Client: This site on the target asks a binder to handle two chemistries at once. Val105, Phe116, Val119 and Leu126 offer greasy surface, while charged residues sit close by: Glu12 and Glu13 on one side, Lys103, Lys104 and Lys112 on the other. The target is the chemotaxis protein CheW from Bacillales, an adaptor that links chemoreceptors to the kinase CheA. The binder is an 86-residue minibinder that lays helix 1 and helix 3 against the site.
Target sequence: MSEKAVVFKINEEDYGIPISFVISIEKIPETNPIPQLPSFVKGIVKVRDELLPAIDLEELLYGSQLNLNEISRMIVLKTDKLSIGLFVREAKEIIDIPAELLKKVALMGYKKTKFFSGVANLEKGLITMIDPDLLVESLENIDAIQEYVENYEMA
Starting binder: NSEIEKFLVDIVIFVLPILMIYSKDGEKEAIKEGLIDLVRENADKLKRYRKISDDGDVDMVINFLLDRVKRYADDEEYEKIKKLLQ

Folding the sequences together gives this model.
Amino acid sequence: MSEKAVVFKINEEDYGIPISFVISIEKIPETNPIPQLPSFVKGIVKVRDELLPAIDLEELLYGSQLNLNEISRMIVLKTDKLSIGLFVREAKEIIDIPAELLKKVALMGYKKTKFFSGVANLEKGLITMIDPDLLVESLENIDAIQEYVENYEMA
Amino acid sequence: NSEIEKFLVDIVIFVLPILMIYSKDGEKEAIKEGLIDLVRENADKLKRYRKISDDGDVDMVINFLLDRVKRYADDEEYEKIKKLLQ
Repeated sequence: MSEKAVVFKINEEDYGIPISFVISIEKIPETNPIPQLPSFVKGIVKVRDELLPAIDLEELLYGSQLNLNEISRMIVLKTDKLSIGLFVREAKEIIDIPAELLKKVALMGYKKTKFFSGVANLEKGLITMIDPDLLVESLENIDAIQEYVENYEMA
Repeated sequence: NSEIEKFLVDIVIFVLPILMIYSKDGEKEAIKEGLIDLVRENADKLKRYRKISDDGDVDMVINFLLDRVKRYADDEEYEKIKKLLQ
């Protein structure tokens, strides 16, 4: 029994997102800053006729803008509250995570890591799993981001 | 087994805030001290669990910790911490 996950790197740490949330993995698009939103929101992008915010995950987690290069990717995620594009340094691979190797996080976590859902212990190393629904719900100013996106074409 | 698994997950989860907050502030010395403190506080428990668990999960987490300490500590500090976990 296993779950497929996209594995990616942020600040030299490996993270995973269940593929059930993943719409696509794309090259980083050109974006325009939005002064009224937090700086980790790099712009609004269009993916498959849907508008969504592009989020710099390295900036969100570590406070430094991602240095984009040719291996950097945008992982497009469908979540309950708001679909988003996540900028990551490298989308390494899609892997199967056997259920016996995935250890769930207990209910208690730190405020900035409440969206970590588990740790997978693979021979290649440890992968910290992220729950995209919890990540999006935890974003600073998420209601303002959502409203901006919803009104984007009409403004 | 469940107790060991929860402890190992907690160790990994405790490392990430140390790296996230302090990296954002550019305080490499504070990151080093936070990691070293985490190891010192948990060394005896890690070594005990390694003896009673044969699945290699404890070794993987020890290596995870040591790799992060090595990024921030000098060689002498790293070797002291590595010895503490032996």

Consultant: One caution applies throughout: the structures are modelled, and every verdict on binding is read from a computed estimate of the interface, with nothing measured. Each candidate is compared with the running best, which at first is the starting design.

Client: Begin with helix 3 of the binder. Arg68 forms a salt bridge with the target's Glu13. What does R68L do?

Consultant: It is predicted to impair binding, so Arg68 stays. The model does not settle on a placement for this candidate, which leaves no new contacts to read. A likely reason is that leucine has no charge to offer Glu13.

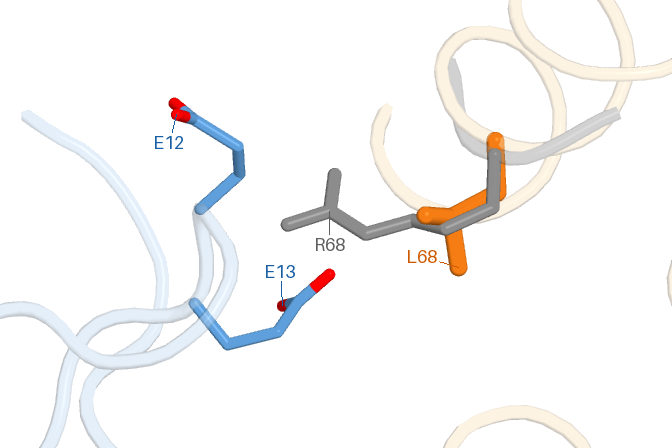
R68L, laid onto the earlier design's pose, with the old side chain in gray, the new one in orange and the target's Glu12 and Glu13 in blue. Dashes in these pictures mark polar contacts in a single prediction; the text goes by what most predictions agree on, which may be fewer bonds.

Client: One helical turn earlier, Phe64 rests against the target's Leu126. Suppose the replacement is F64S.

Consultant: The serine version is expected to be a weaker binder, and the running best is unchanged. Again the modelled pose is too uncertain to show what Ser64 would touch. The result fits the loss of a large greasy side chain beside leucine, since serine is small and polar.

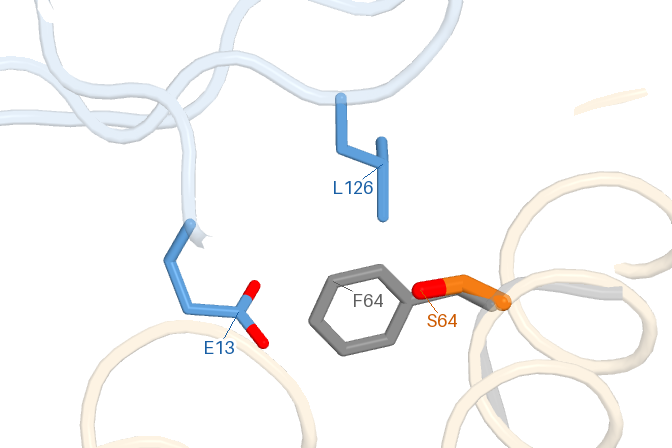
F64S beside the target's Glu13 and Leu126.

Client: At the start of helix 3, Asp57 hydrogen-bonds to the target's Asn121. The next candidate is D57F, which gives up that acid for an aromatic ring.

Consultant: Predicted binding is improved, and D57F is carried forward. Phe57 now lies against Lys103 and Asn121, and nearby Met60 picks up Gly125, although Pro17 on helix 1 no longer reaches Tyr110. The broad ring probably covers more of the target than the short acid did, which may outweigh the lost hydrogen bond.

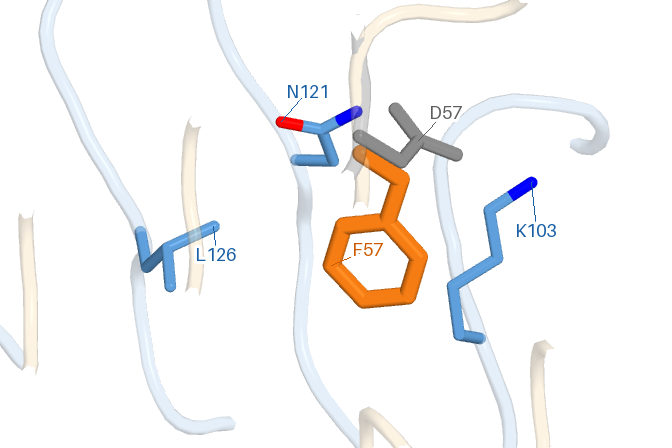
D57F near the target's Lys103, Asn121 and Leu126.

Client: With Phe57 in place, go to the far end of the helix 3 contact. Arg71 is a second arginine forming a salt bridge with Glu13. What about R71Y?

Consultant: This replacement is computed to be unfavorable, so Arg71 is kept. Tyr71 finds no lasting contact on the target, and the regained touch between Pro17 and Tyr110 does not make up for it. Tyrosine is large but uncharged, so the missing attraction to Glu13 is the likely cost.

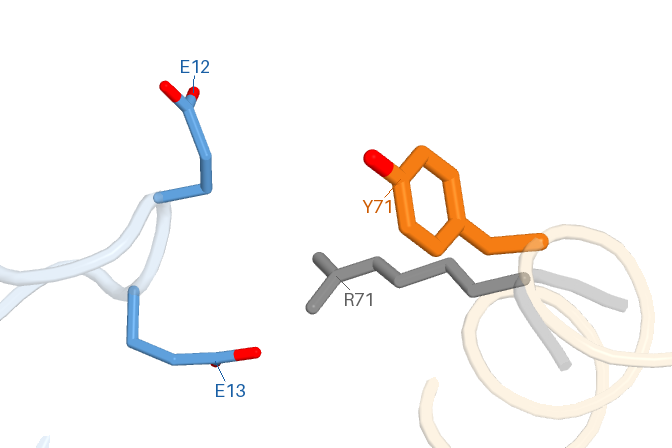
R71Y facing the target's Glu12 and Glu13.

Client: Back to position 57, where Phe57 covers Lys103 and Asn121. Would a smaller greasy residue serve, as in F57I?

Consultant: Isoleucine is predicted to diminish binding here, and Phe57 remains. Ile57 still touches Asn121 but loses Lys103. Both side chains are greasy, so the difference probably comes from the size or aromatic character of phenylalanine.

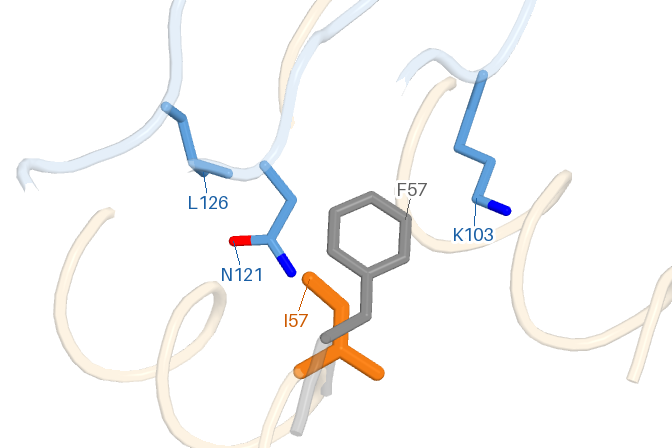
F57I against the target's Lys103, Asn121 and Leu126.

Client: Now a pair made together: V15A+M60N. Val15, on helix 1, has no steady contact with the target. Met60, on helix 3, packs against Gly125 and Leu126.

Consultant: The pair is predicted to boost binding by a large margin, and both replacements join the running best. Ala15 still makes no steady contact. Asn60 hydrogen-bonds to Asn121 and, through its side chain, to the backbone of Leu122, while keeping its touch on Leu126. Arg71 also gains a hydrogen bond to the backbone of Glu12. Asparagine's polar group suits the polar partners there, but the two changes were never separated, so neither can be given the credit.

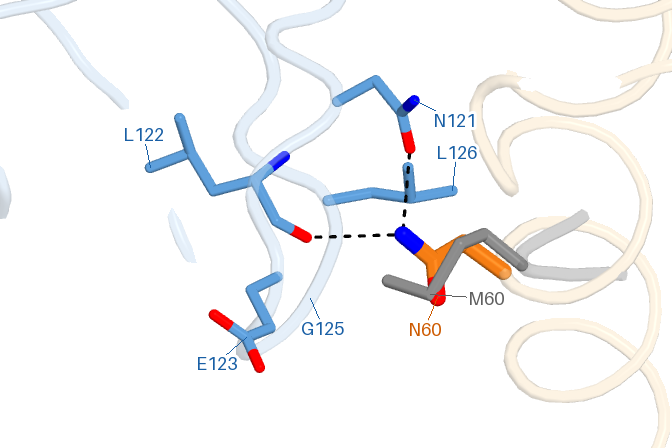
M60N among the target's Asn121, Leu122, Glu123, Gly125 and Leu126.

Client: Return to Arg68 and its salt bridge with Glu13. R68Q keeps a polar side chain but drops the charge. How does it fare?

Consultant: Much worse: it is expected to be a far weaker binder, and Arg68 stays. Gln68 does hydrogen-bond to Glu13. On helix 1, however, Leu16 and Leu19 lose their contacts with that same glutamate, while Val9 gains Val119 and Lys24 gains Leu61. Together with the leucine candidate, this suggests that position 68 needs a positive charge, beyond mere polarity.

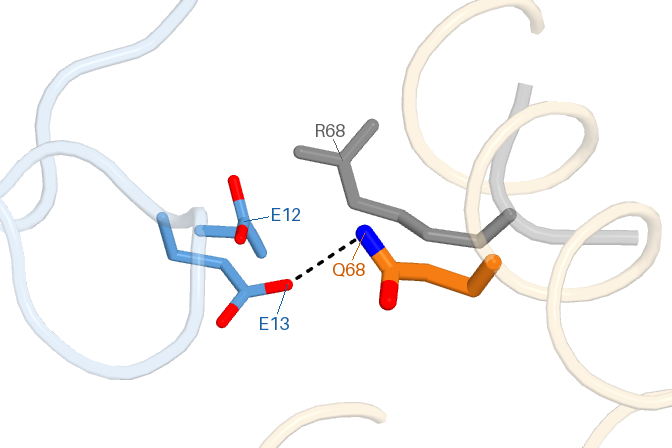
R68Q facing the target's Glu12 and Glu13.

Client: Turn to the middle of helix 1. Ile13 sits against the target's Val105 and Phe116. What follows from I13K?

Consultant: Predicted binding is strongly reduced, and Ile13 is retained. Lys13 hydrogen-bonds to the backbone of Ala106 but gives up both greasy partners. Pro17 and Ile21 gain Tyr110 while Phe14 loses it, so the neighborhood rearranges too. The plain inference is that a charged side chain is poorly matched to the nonpolar surface of Val105 and Phe116.

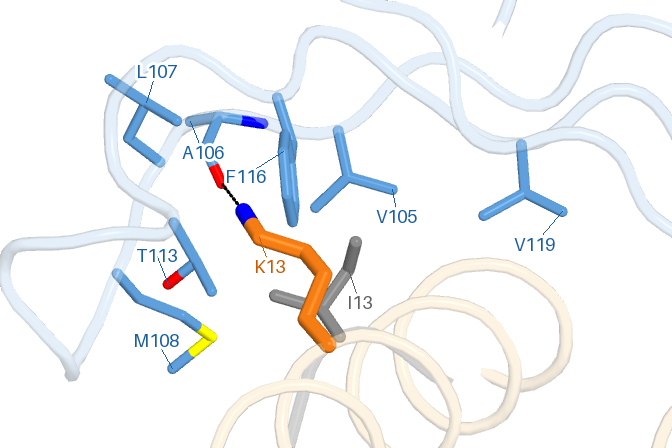
I13K amid the target's Val105, Ala106, Leu107, Met108, Thr113, Phe116 and Val119.

Client: Next door, Phe14 touches the target's Tyr110. Try F14L, one greasy residue for another.

Consultant: Predicted binding is unchanged, and the running best keeps Phe14. Leu14 has no steady contact with the target, and Leu16 loses its touch on Glu13. The contacts alone do not explain why these losses cost nothing; perhaps the Phe14 contact adds little.

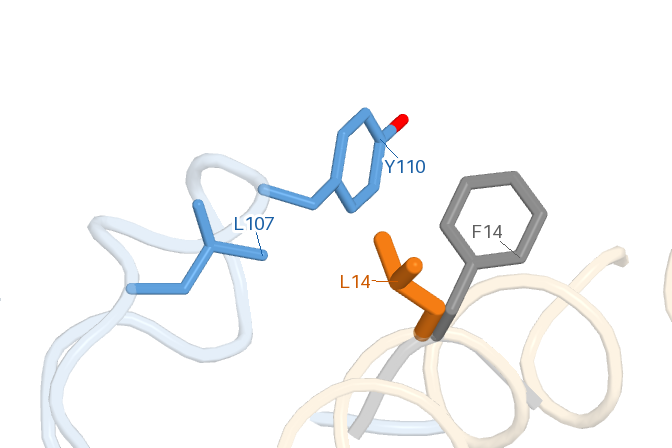
F14L near the target's Leu107 and Tyr110.

Client: Further along helix 1, Pro17 touches only Thr113 in the running best. What of P17L?

Consultant: It is computed to be favorable, and P17L is carried forward. Leu17 reaches Tyr110, Lys112 and Thr113. Val9 gains Val119, and Ile13 exchanges Val105 for Thr113. Leucine's larger greasy side chain probably covers more of this patch than proline can.

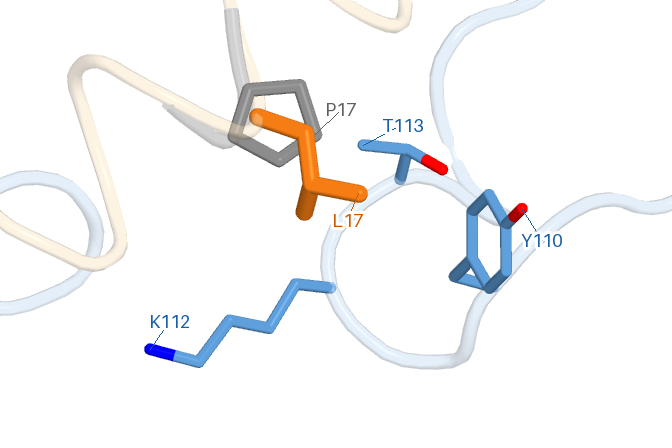
P17L against the target's Tyr110, Lys112 and Thr113.

Client: Its neighbor Leu16 packs against Glu13, Phe116 and Thr128 of the target. Consider L16D.

Consultant: This one is predicted to impair binding, and Leu16 stays. Asp16 hydrogen-bonds to Thr128 but brings a negative charge close to Glu13, and its packing on Phe116 is gone. Ile13 regains Val105, which is evidently not enough. Repulsion between the two acids, along with the lost greasy contact, would account for the drop.

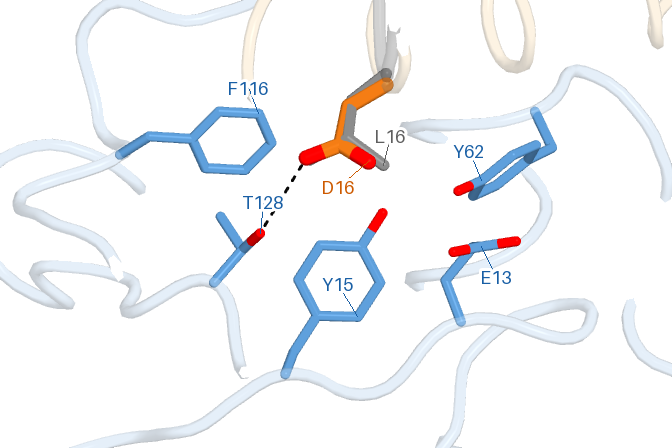
L16D near the target's Glu13, Tyr15, Tyr62, Phe116 and Thr128.

Client: Near the start of helix 1, Lys6 makes only slight contact with the target's Ala106. Does K6R matter?

Consultant: The prediction shows no real difference, so Lys6 remains. Arg6 packs more fully against Ala106, but the backbone hydrogen bond between Lys24 and Tyr62 is no longer seen. The positive charge is the same, and a slightly better hold on one small alanine is probably a minor gain.

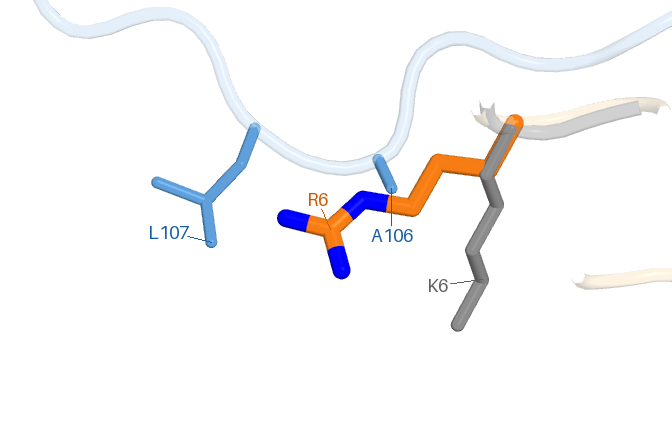
K6R beside the target's Ala106 and Leu107.

Client: Lys24, at the other end of helix 1, pairs backbone to backbone with Tyr62, packs on Tyr62 and Gly63, and sits near the like-charged Lys112. Is K24S any different?

Consultant: Predicted binding holds level, and Lys24 is kept. Ser24 preserves the backbone hydrogen bond and the contact with Gly63, but loses the packing on Tyr62. Serine also removes a positive charge from beside Lys112, so a small relief may balance a small loss.

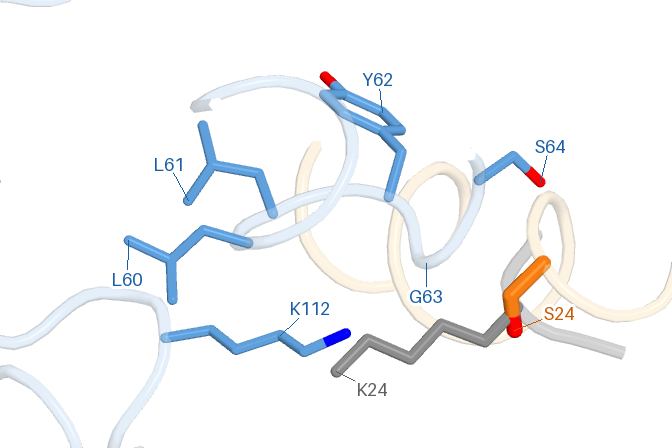
K24S by the target's Leu60, Leu61, Tyr62, Gly63, Ser64 and Lys112.

Client: Glu5 on helix 1 packs on Lys103 and forms a salt bridge with it. E5D shortens the side chain and keeps the acid. What is the verdict?

Consultant: Neither better nor worse, according to the prediction, and Glu5 stays. Asp5 keeps both the packing and the salt bridge with Lys103. Since the negative charge is preserved, an even result is what one would expect.

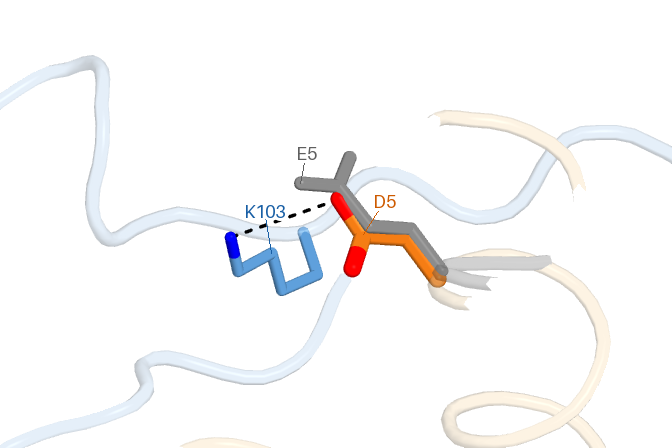
E5D facing the target's Lys103.

Client: In the loop just before helix 3, Gly56 comes only lightly near the target's Asn121. What does G56S change?

Consultant: Predicted binding again stays about where it was, and Gly56 is retained. Ser56 hydrogen-bonds to Asn121. In exchange, Asp55 loses its salt bridge with Lys103 and its own backbone hydrogen bond to Asn121, and Asn60 loses the backbone of Leu122. The new polar contact and the lost ones may roughly cancel.

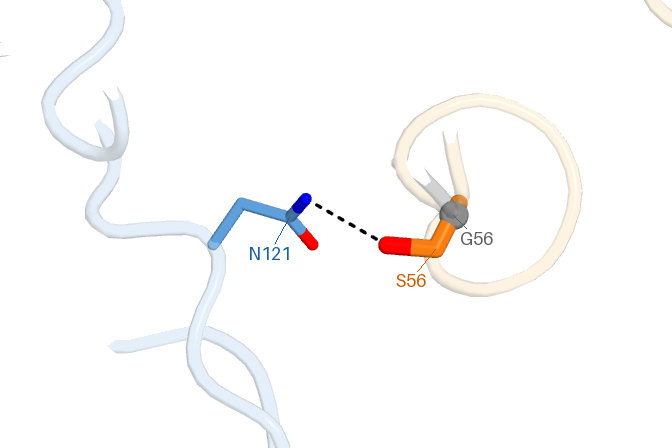
G56S next to the target's Asn121.

Client: Where does that leave the design?

Consultant: The overall best is the candidate that introduced P17L, which also carries D57F and V15A+M60N. It is expected to be a far stronger binder than the starting design.
Best design: NSEIEKFLVDIVIFALLILMIYSKDGEKEAIKEGLIDLVRENADKLKRYRKISDDGFVDNVINFLLDRVKRYADDEEYEKIKKLLQ

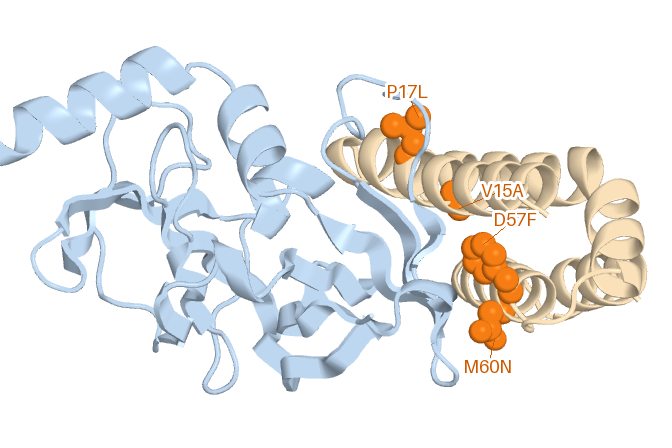
The whole final complex, with the target in pale blue, the binder in pale orange and the side chains that differ from the start as orange spheres.

Client: So what does this target want from a binder?

Consultant: The predictions favor positive charge facing Glu13. Arginine does better than leucine or glutamine at position 68, and better than tyrosine at 71. Near Lys103, an acid at position 5 suits, whether glutamate or aspartate.

Along helix 1, greasy side chains are favored at 13, 16 and 17: isoleucine over lysine toward Phe116, leucine over aspartate beside Glu13 and Phe116, and leucine over proline against Tyr110, Lys112 and Thr113. On helix 3, phenylalanine is favored at 57 over aspartate and isoleucine, and at 64 over serine. Asparagine at 60 looks promising for its hydrogen bonds to Asn121 and the backbone of Leu122, though its benefit is not separated from that of V15A.

Positions 6, 14, 24 and 56 look tolerant of the single replacement tried at each. The changes to avoid are uncharged residues at 68 or 71, an acid at 16, a lysine at 13, and a small polar residue at 64. A new hydrogen bond is also no guarantee: at 13, 16 and 68, one appears in the model while predicted binding falls.